# Side-chain changes in a nanobody against a ChrR-like cupin

The target was a ChrR-like cupin domain-containing protein from Kordiimonas.

Target sequence: MKMTHQILAPVLAVTVVVGTASSADDPITGLEEAMVHVDAAAKAWDKITGTPFPDGLERKRLHANKATGGGAGILKFPEGYIEPRHYHTTAGHSVYILKGSLKIGGETYGPGNFFYAPKNVAHGPNEALEETEILIWSDGPLDLHMGDLPPAGDGQ

Starting nanobody binder, numbered sequentially along the chain: QVQLQESGGGLVQPGGSLRLSCAASGSTFGIVRMGWYRQAPGKQREQVATIKYDGSTNYADSVKGRFTISRDNAKNTVYLQMNSLKPEDTAVYYCNARAENLFLEDVDSWGQGTQVTVSS

This is the structural model for those sequences.
């Protein structure tokens, strides 16, 4: 009598689901057409460095669209952080305040406030009056240009 | 994406000097690190020097005291001053940059390379 109890381990089907062939062998390699889920509370914060912004900004990456360069993330501003005035030329972006408060243009905004910044529109400075978390997302990559846009005809 | 353009290579006698430049263009949130790598015929590409946005540097032992890396953050340009050049410094020198991306993982970009030849 064979050990048919081994067959009763449909765990093999689960193991096959763990199927180690990986995405490299997927017939549609590089195409993701399924829902993406991320538990942001379980992610670690990463530091943002190598920018003209002051050090101290942290992020959690939630999703990235490799075809467009867009995506979604959470930024954390330490208390007293000032994000200088800046603009983006490659995409606009949306912001939703999750926690804390930002002072923008003489006004203070807490959780539940939404902002959209079009490309080529300078915004800021943005001052975190307390530790602040924002959801940020965009349909394209965000380049960084400090200050106001140059006079018309320069584009730099 | 970041595009890199090297310049300043050439032919020089032993003991001579060259200054390499590399300008980064294109759209990026920031450039975490820039650097120079080199590859001699039949050898693997090796790091020569790197510099982070904050100015901190790293050098290969073979070039310490002879080469100086520097960076102009406003122009996104990296320089390599190469002094006391030796025949073993002969290689193609490649510029490298690692961009900061808010959403995508950070990626390296590479220049096309510039030839440095140290010969009598």
């Amino acid at each position: 009598m064979k050990m048919t109890h081994q067959i009763l381990a449909p765990v093999l089907a689960v193991t096959v689901v763990v199927g180690t062939a990986s995405s490299a062998d997927d017939p549609i390699t590089g195409l993701e057409e399924a829902m993406v889920h991320v538990d942001a509370a379980a992610k670690a914060w990463d530091k943002i460095t190598g920018t003209p912004f002051p050090d101290g900004l942290e992020r959690k990456r939630l999703h990235a669209n490799k075809a467009t360069g867009g995506g979604a993330g959470i930024l954390k501003f330490p208390e007293g952080y000032i994000e200088p005035r800046h603009y983006h030329t490659t995409a606009g972006h949306s912001v939703y305040i999750l926690k804390g408060s930002l002072k923008i243009g003489g006004e203070t905004y807490g959780p539940g406030n939404f902002f959209y910044a079009p490309k080529n529109v300078a915004h800021g400075p943005n001052e975190a009056l307390e530790e602040t978390e924002i959801l940020i997302w965009s349909d394209g990559p965000l380049d960084l240009h400090m200050g106001d846009l140059p006079p018309a005809g320069d584009g730099q | 994406q970041v595009q890199l353009q090297e310049s300043g290579g050439g032919l020089v006698q032993p003991g001579g000097s060259l200054r390499l430049s590399c300008a980064a263009s294109g759209s990026t949130f920031g450039i975490v690190r820039m650097g120079w790598y080199r590859q001699a015929p039949g050898k693997q590409r090796e790091q020569v020097a790197t510099i982070k946005y904050d100015g901190s540097t790293n050098y290969a032992d073979s070039v310490k005291g002879r080469f100086t890396i520097s960076r102009d953050n406003a122009k996104n340009t990296v320089y390599l001053q190469m002094n006391s050049l030796k025949p073993e410094d002969t290689a193609v020198y490649y510029c490298n940059a690692r961009a900061e991306n808010l959403f995508l993982e950070d990626v390296d970009s590479w220049g096309q390379g510039t030839q440095v030849t140290v010969s009598s």

All structures and binding effects described here were model predictions, and experiments might show otherwise.

## 1. Thr28→Lys + Phe103→His + Asp106→His

In the binder's CDR1, Thr28 made a backbone-to-backbone hydrogen bond with target Leu144. In CDR3, Asp106 formed a salt bridge with target Arg61, while Phe103 bonded to that arginine through its backbone and packed against target Gly70–Ala72, Ile136–Ser138 and Leu142.

The variant was a large predicted loss and could not be placed reliably on the target. A polar histidine may have suited the largely nonpolar site of Phe103 poorly, although no change was isolated.

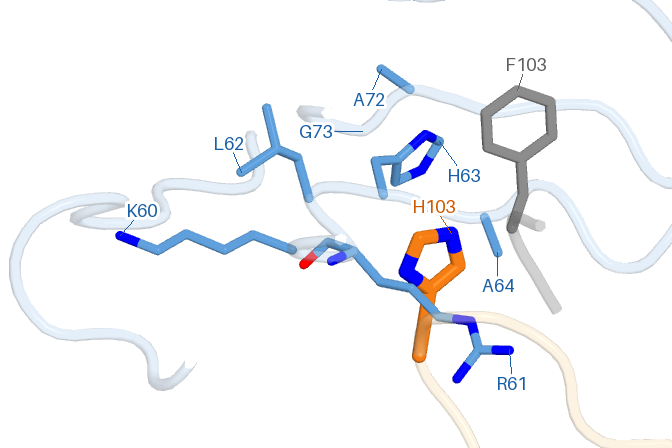
Phe103→His near target Arg61, His63 and Ala72, with the variant laid onto the parent's pose (old side chain gray, new orange, target residues blue). The close-ups each come from a single predicted structure, whose polar contacts are dashed; some don't hold up in repeat predictions, and the text doesn't count them.

## 2. Thr28→Pro

This change altered only the CDR1 residue whose backbone bonded to target Leu144. The score was essentially unchanged. Pro28, which has no amide hydrogen to donate, lost the bond and merely grazed target Leu142–Leu144, suggesting that the bond was dispensable.

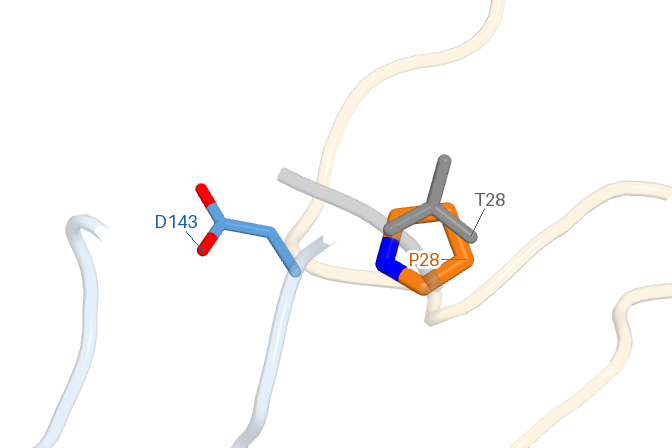
Thr28→Pro beside target Asp143.

## 3. Leu102→Phe

CDR3 residue Leu102 packed against target Leu142 and made a backbone hydrogen bond to Arg61. Its replacement was neither superior nor inferior by the score.

Phe102 kept both contacts, reached target Ile136 and added a backbone bond to Arg59. However, binder Asn101 lost its bonds to both arginines and Glu105 its salt bridge with Arg61, which may have offset the extra packing.

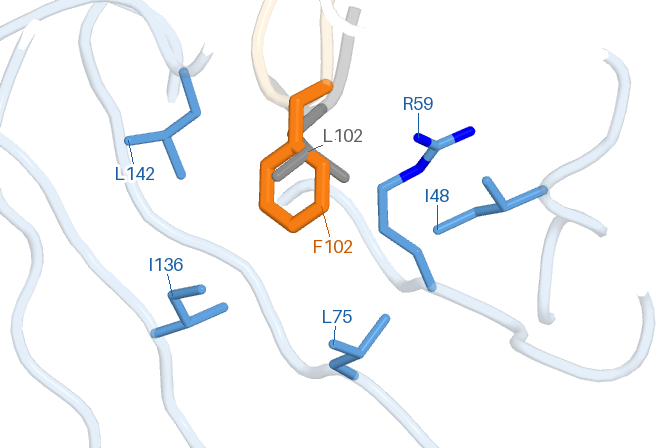
Leu102→Phe among target Arg59, Ile136 and Leu142.

## 4. Phe29→Val + Tyr53→Ser + Phe103→Leu

Three binder aromatics were replaced. Phe29 had rested on target Thr51, Phe53, Leu142 and Leu144, CDR2 residue Tyr53 on Gly50 and Thr51, and Phe103 on the strands around Ala72 and Trp137.

A large predicted loss followed, with no dependable binding geometry. Shrinking all three side chains probably removed too much buried surface, but their shares could not be separated.

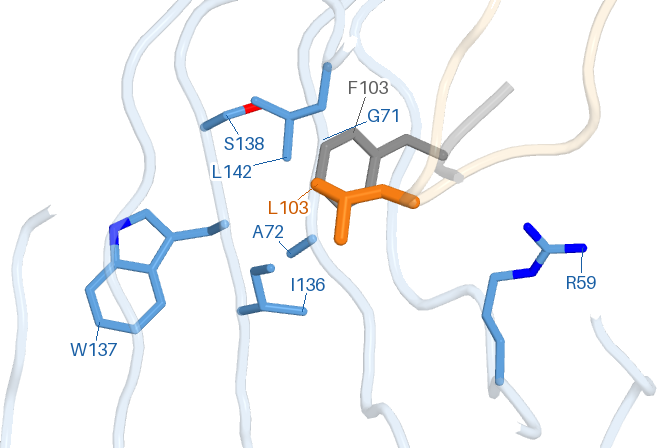
Phe103→Leu near target Ala72, Ile136, Trp137 and Leu142.

## 5. Glu100→Asp + Phe103→Ser + Leu104→Ile

In CDR3, Glu100 formed salt bridges with target Arg59 and Arg61 and packed on Ile48. Phe103 lay against the target strands, and Leu104 touched Ala64, Lys66 and Gly69, its backbone bonding to Arg61.

This variant was far inferior by the score, and its position on the target was uncertain. Although the aspartate and isoleucine might have contributed, every variant lacking Phe103 had now lost its defined pose, making that ring the common suspect.

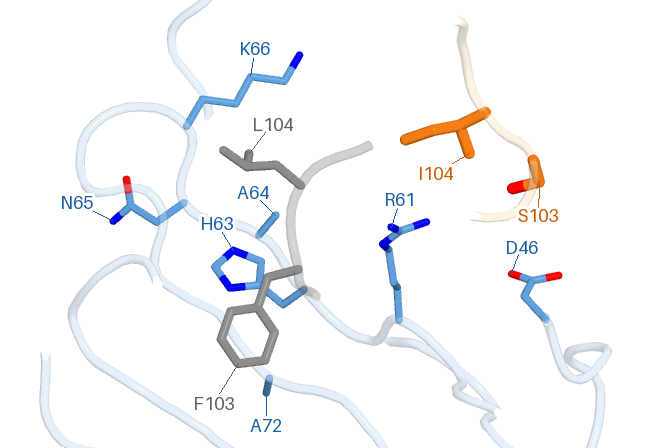
Phe103→Ser + Leu104→Ile near target Arg61, Ala64 and Lys66, with the variant laid onto the parent's pose.

## 6. Val32→Pro

Val32, in CDR1, made only glancing contact with target Thr49 and Gly50. Proline brought a predicted gain, and the variant became the parent sequence.

Pro32 packed against both residues, and binder Leu102 acquired a backbone bond to target Arg59. Because proline restricts its own backbone, it may have held CDR1 in a shape suited to this target loop.

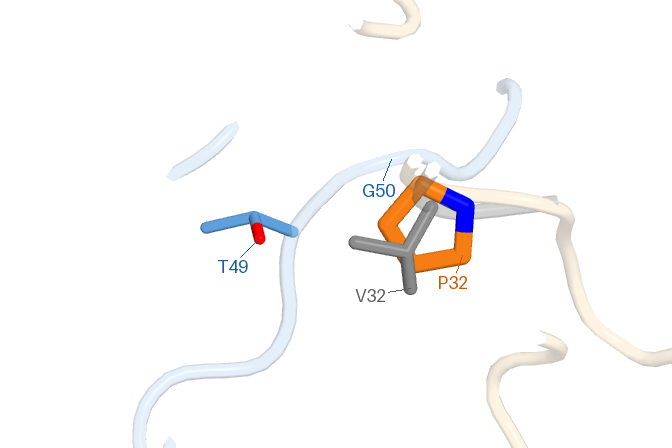
Val32→Pro beside target Thr49 and Gly50.

## 7. Thr28→Phe + Ile31→Leu + Asp54→Gly

Binder Thr28 and Ile31 made backbone-to-backbone bonds with target Leu144 and Gly50, respectively; Asp54, in CDR2, had no lasting target contact. The combination was superior by the score, and all three changes joined Pro32 in the parent sequence.

Both backbone bonds persisted, and Gly54 remained out of contact. Binder Pro32 no longer packed on target Gly50, and Leu102 lost its bond to Arg59. The contacts therefore did not explain the gain, nor could any one change be credited.

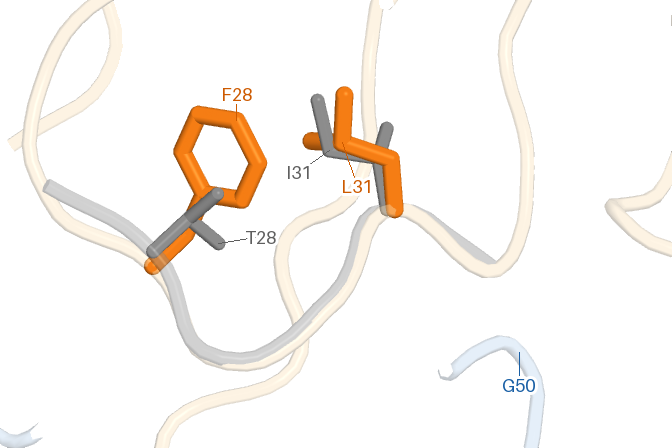
Thr28→Phe + Ile31→Leu, with target Gly50.

## 8. Gly30→Pro + Leu31→Arg + Asp106→Phe

Binder Gly30 brushed target Gly50 and Thr51, Leu31 bonded to the Gly50 backbone, and Asp106 paired with Arg61. The result was a large predicted loss, without a trustworthy pose. Proline may have forbidden a backbone shape available to glycine, though the added positive charge or the removed acid could also have mattered.

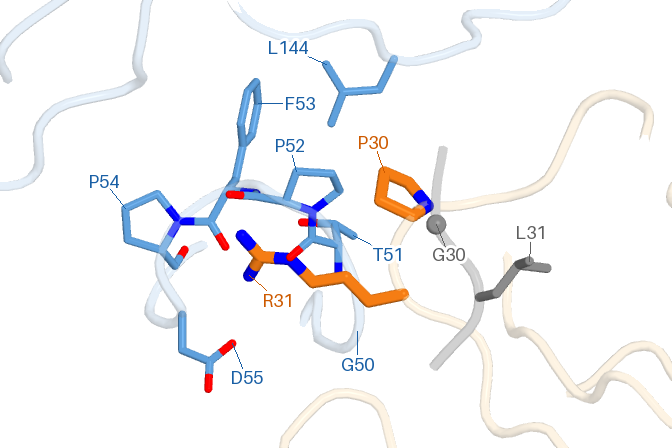
Gly30→Pro + Leu31→Arg near target Gly50–Asp55 and Leu144, with the variant laid onto the parent's pose.

## 9. Pro32→Ile + Tyr53→Leu + Glu100→Leu

In the parent sequence, Pro32 lightly touched target Thr49 and Gly50, and Tyr53 covered Gly50–Pro52. Glu100 packed on target Ile48 and Thr51 while pairing with Arg59 and Arg61. By the score, the variant was markedly inferior.

Leu100 retained the packing but could form neither salt bridge, Leu53 missed target Pro52, and Ile32 stayed peripheral. Binder Phe103 and Leu104 gained contact with target Ala64, while Leu102 left Leu142. Losing the charge pairs was a plausible cause, confounded by removal of the proline and tyrosine.

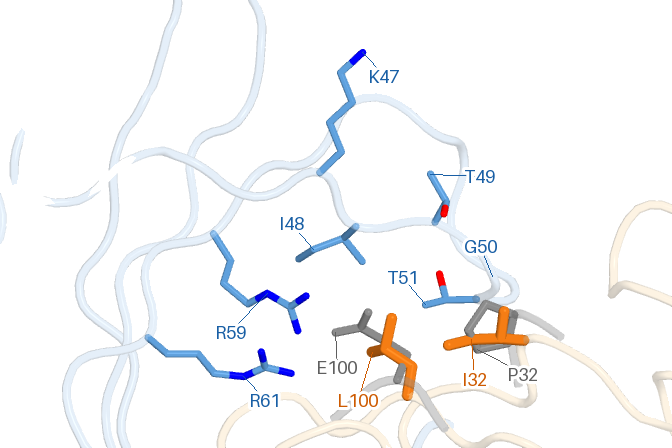
Glu100→Leu + Pro32→Ile near target Ile48–Thr51, Arg59 and Arg61.

## 10. Gly30→Gln

This change added a side chain where CDR1 skimmed target Gly50 and Thr51. It produced a large predicted loss.

Gln30 packed on target Thr51 and Pro52, and binder Leu104 reached Ala64. However, binder Leu31 lost its backbone bond to Gly50, and Glu100 its packing on Ile48 and Thr51. Glycine probably allowed a close approach that a larger residue disturbed, consistent with the earlier Pro30 variant.

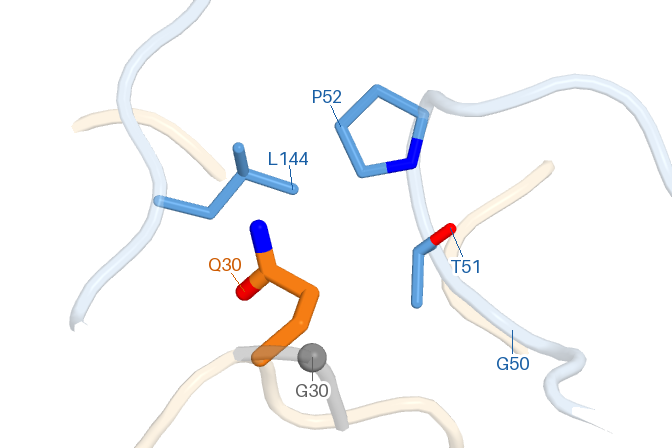
Gly30→Gln among target Gly50, Thr51, Pro52 and Leu144.

## 11. Leu31→Val + Pro32→Leu + Asn101→Thr

Binder Leu31 and Pro32 lay along target Thr49 and Gly50, while the backbone of CDR3 residue Asn101 bonded to Arg59 and Arg61. The variant proved inferior by the score.

Val31 preserved the Gly50 bond and Leu32 made only light contact, but Thr101 lost both arginine bonds. Those bonds had disappeared without cost in variant 3, so removal of the proline was also a candidate cause.

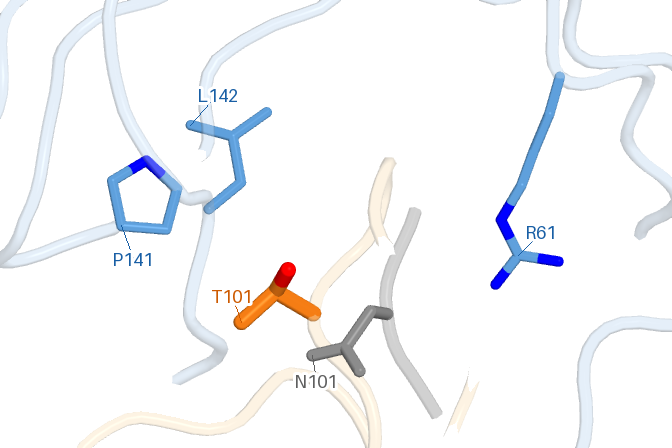
Asn101→Thr near target Arg61, Pro141 and Leu142.

## 12. Leu31→Tyr

Binder Leu31 engaged the target through its backbone bond to Gly50. Substituting tyrosine gave a predicted loss.

That bond survived, binder Pro32 regained packing on Gly50, and Phe103 and Leu104 reached target Ala64. Meanwhile, binder Asn101 lost its bond to Arg59, Leu102 its contact with Leu142, and Leu104 its contact with Gly69. The bulky ring may have shifted CDR3 indirectly.

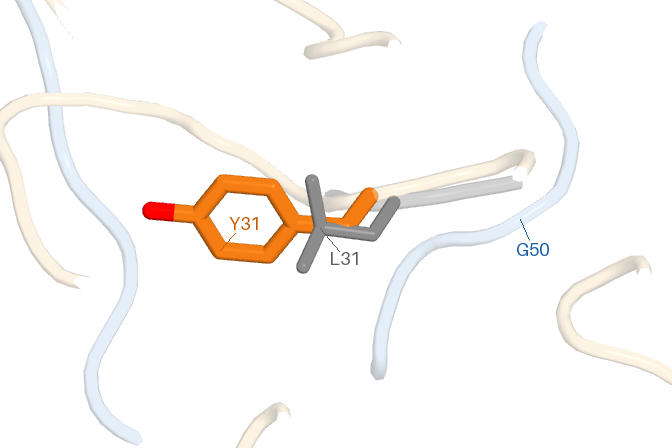
Leu31→Tyr beside target Gly50.

## 13. Tyr53→Gln

The ring of binder Tyr53 lay across target Gly50, Thr51 and Pro52. Glutamine was inferior by the score.

Gln53 packed only on Gly50, and binder Phe29 replaced Leu102 in contacting target Leu142. A flexible polar side chain probably could not cover this loop as a flat ring did.

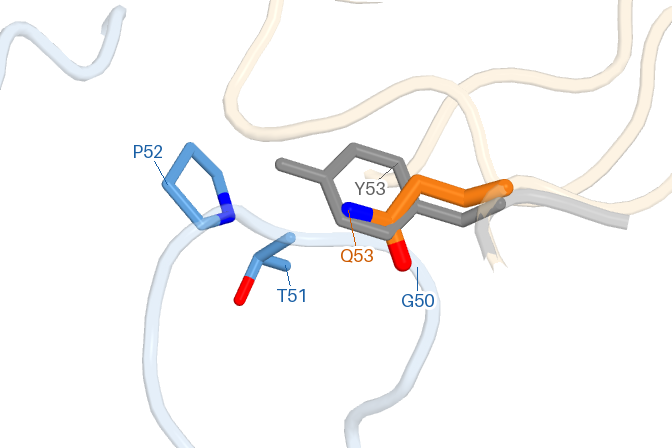
Tyr53→Gln beside target Gly50, Thr51 and Pro52.

## 14. Tyr53→Thr

The same CDR2 tyrosine, spanning target Gly50–Pro52, was exchanged for a short, branched residue. Here the predicted loss was large.

Thr53 likewise reached only Gly50. Binder Phe29 gained target Leu142, but Ser27 lost Pro141 and Glu100 lost Thr51. A hydroxyl apparently could not substitute for the ring, and every replacement tried here fitted a need for broad aromatic coverage.

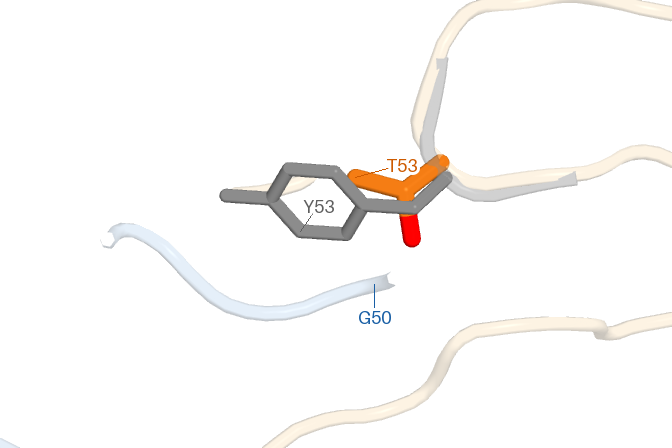
Tyr53→Thr beside target Gly50, with the parent binder laid onto the variant's pose.

## 15. Asp106→Glu

This change lengthened a CDR3 acid that formed a salt bridge with target Arg61. No appreciable predicted gain or loss resulted.

Glu106 only grazed the arginine. Binder Ser27 lost its packing and Asn101 its arginine bonds, while Phe29, Leu102 and Leu104 gained contacts with target Leu142, Arg59 and Ala64, respectively. The salt bridge seemed expendable, at least with the negative charge retained.

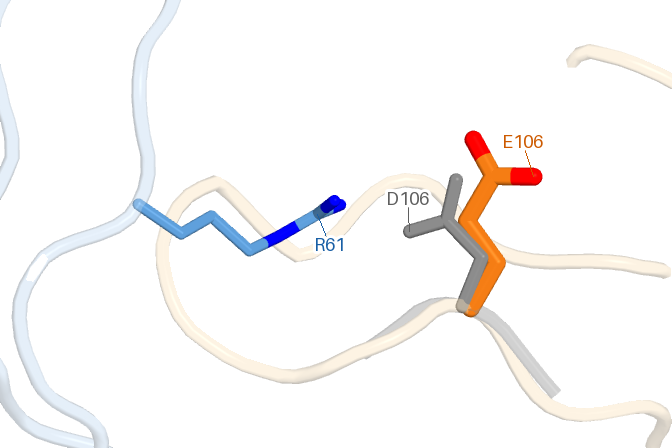
Asp106→Glu beside target Arg61.

## 16. Val107→Glu

CDR3 residue Val107 had no persistent contact with the target. The variant scored about level with the parent sequence. Glu107 also found no partner, so its charge was probably too remote to matter.

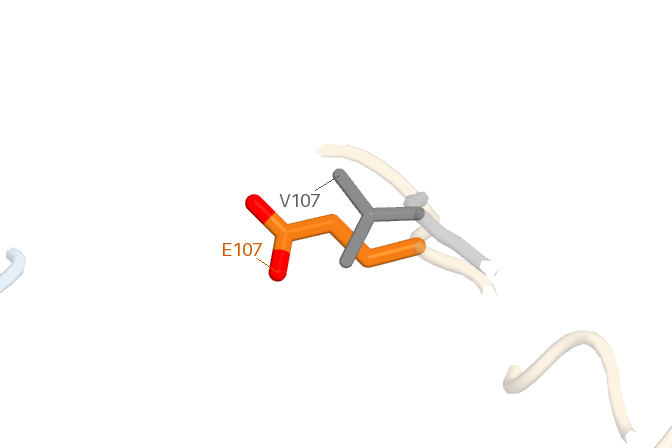
Val107→Glu, with no target residue close enough to be drawn.

## 17. Phe28→Ile

Binder Phe28 met target Leu144 through a backbone-to-backbone bond. Isoleucine left the score much as it had been.

The bond remained, while binder Pro32 and Leu104 gained packing on target Gly50 and Ala64. The ring thus appeared unnecessary for maintaining the gain of variant 7.

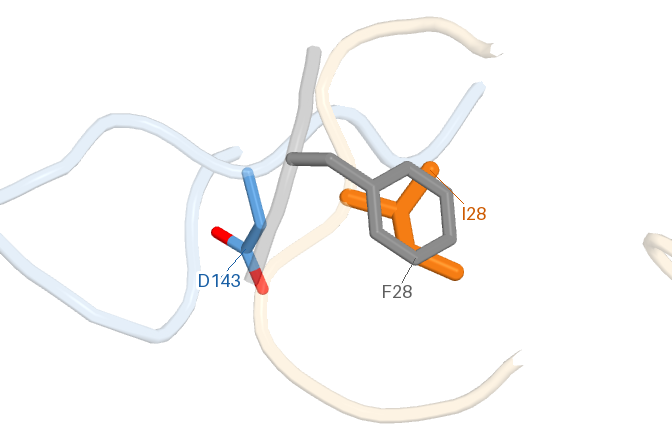
Phe28→Ile beside target Asp143.

## 18. Leu31→Val

Binder Leu31, bonded to the backbone of target Gly50, was here changed to valine alone. The predicted effect was neutral, and the parent sequence was retained.

Val31 kept the bond, suggesting that modest aliphatic residues were interchangeable here. The loss in variant 11 therefore more likely arose from Pro32→Leu, Asn101→Thr or their combination.

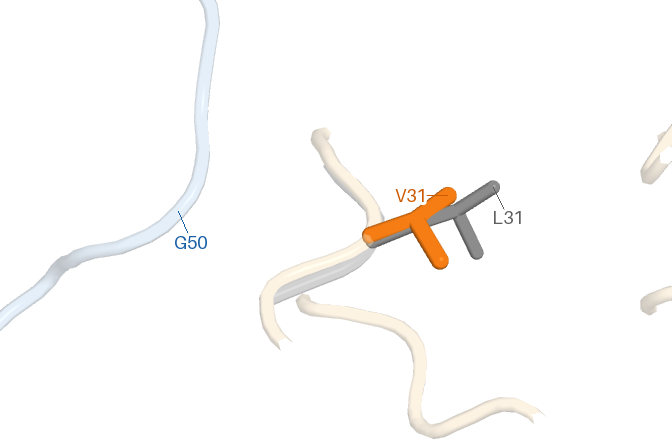
Leu31→Val beside target Gly50.

## What the predictions favored

The best design was variant 7, carrying Thr28→Phe + Ile31→Leu + Val32→Pro + Asp54→Gly. It was superior to the starting nanobody by the score, and its interface was modelled with confidence.

Final sequence: QVQLQESGGGLVQPGGSLRLSCAASGSFFGLPRMGWYRQAPGKQREQVATIKYGGSTNYADSVKGRFTISRDNAKNTVYLQMNSLKPEDTAVYYCNARAENLFLEDVDSWGQGTQVTVSS

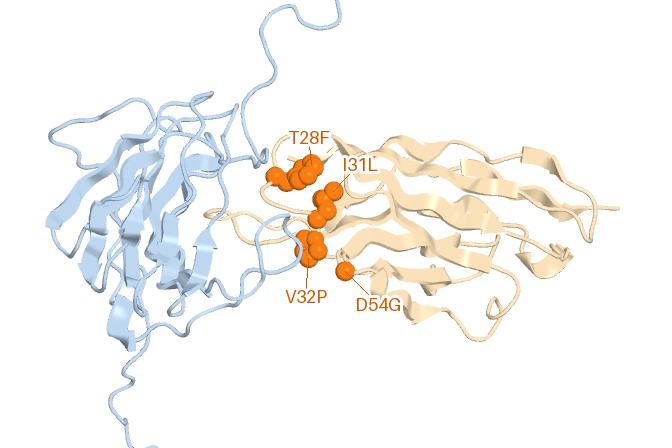
The final complex, with the target pale blue, the binder pale orange and side chains differing from the start shown as orange spheres.

The predictions favored a CDR3 that met both the charged and the nonpolar parts of the target. Binder Glu100 paired with target Arg59 and Arg61, and the backbone of residues 101–104 bonded to Arg61. Phe103 supplied a large ring against the target strands at Gly70–Ala72 and Ile136–Ser138, flanked by leucine or phenylalanine at 102 and leucine at 104. Evidence for Glu100 and Phe103 came from contacts and combined changes only.

Along the target's Thr49–Pro52 loop, single changes supported glycine at binder position 30, a modest aliphatic residue at 31, proline at 32 and tyrosine at 53. Binder Phe29 packed on target Thr51, Phe53 and Leu144 but was never changed alone. Positions 28 and 107 tolerated the single changes tried, and 106 accepted either acid.

The models argued against bulk at binder positions 30 and 31, smaller polar residues at 53, and combinations that removed Phe103 or the acid at 100. Extra contacts were not enough when they came at the expense of the existing fit.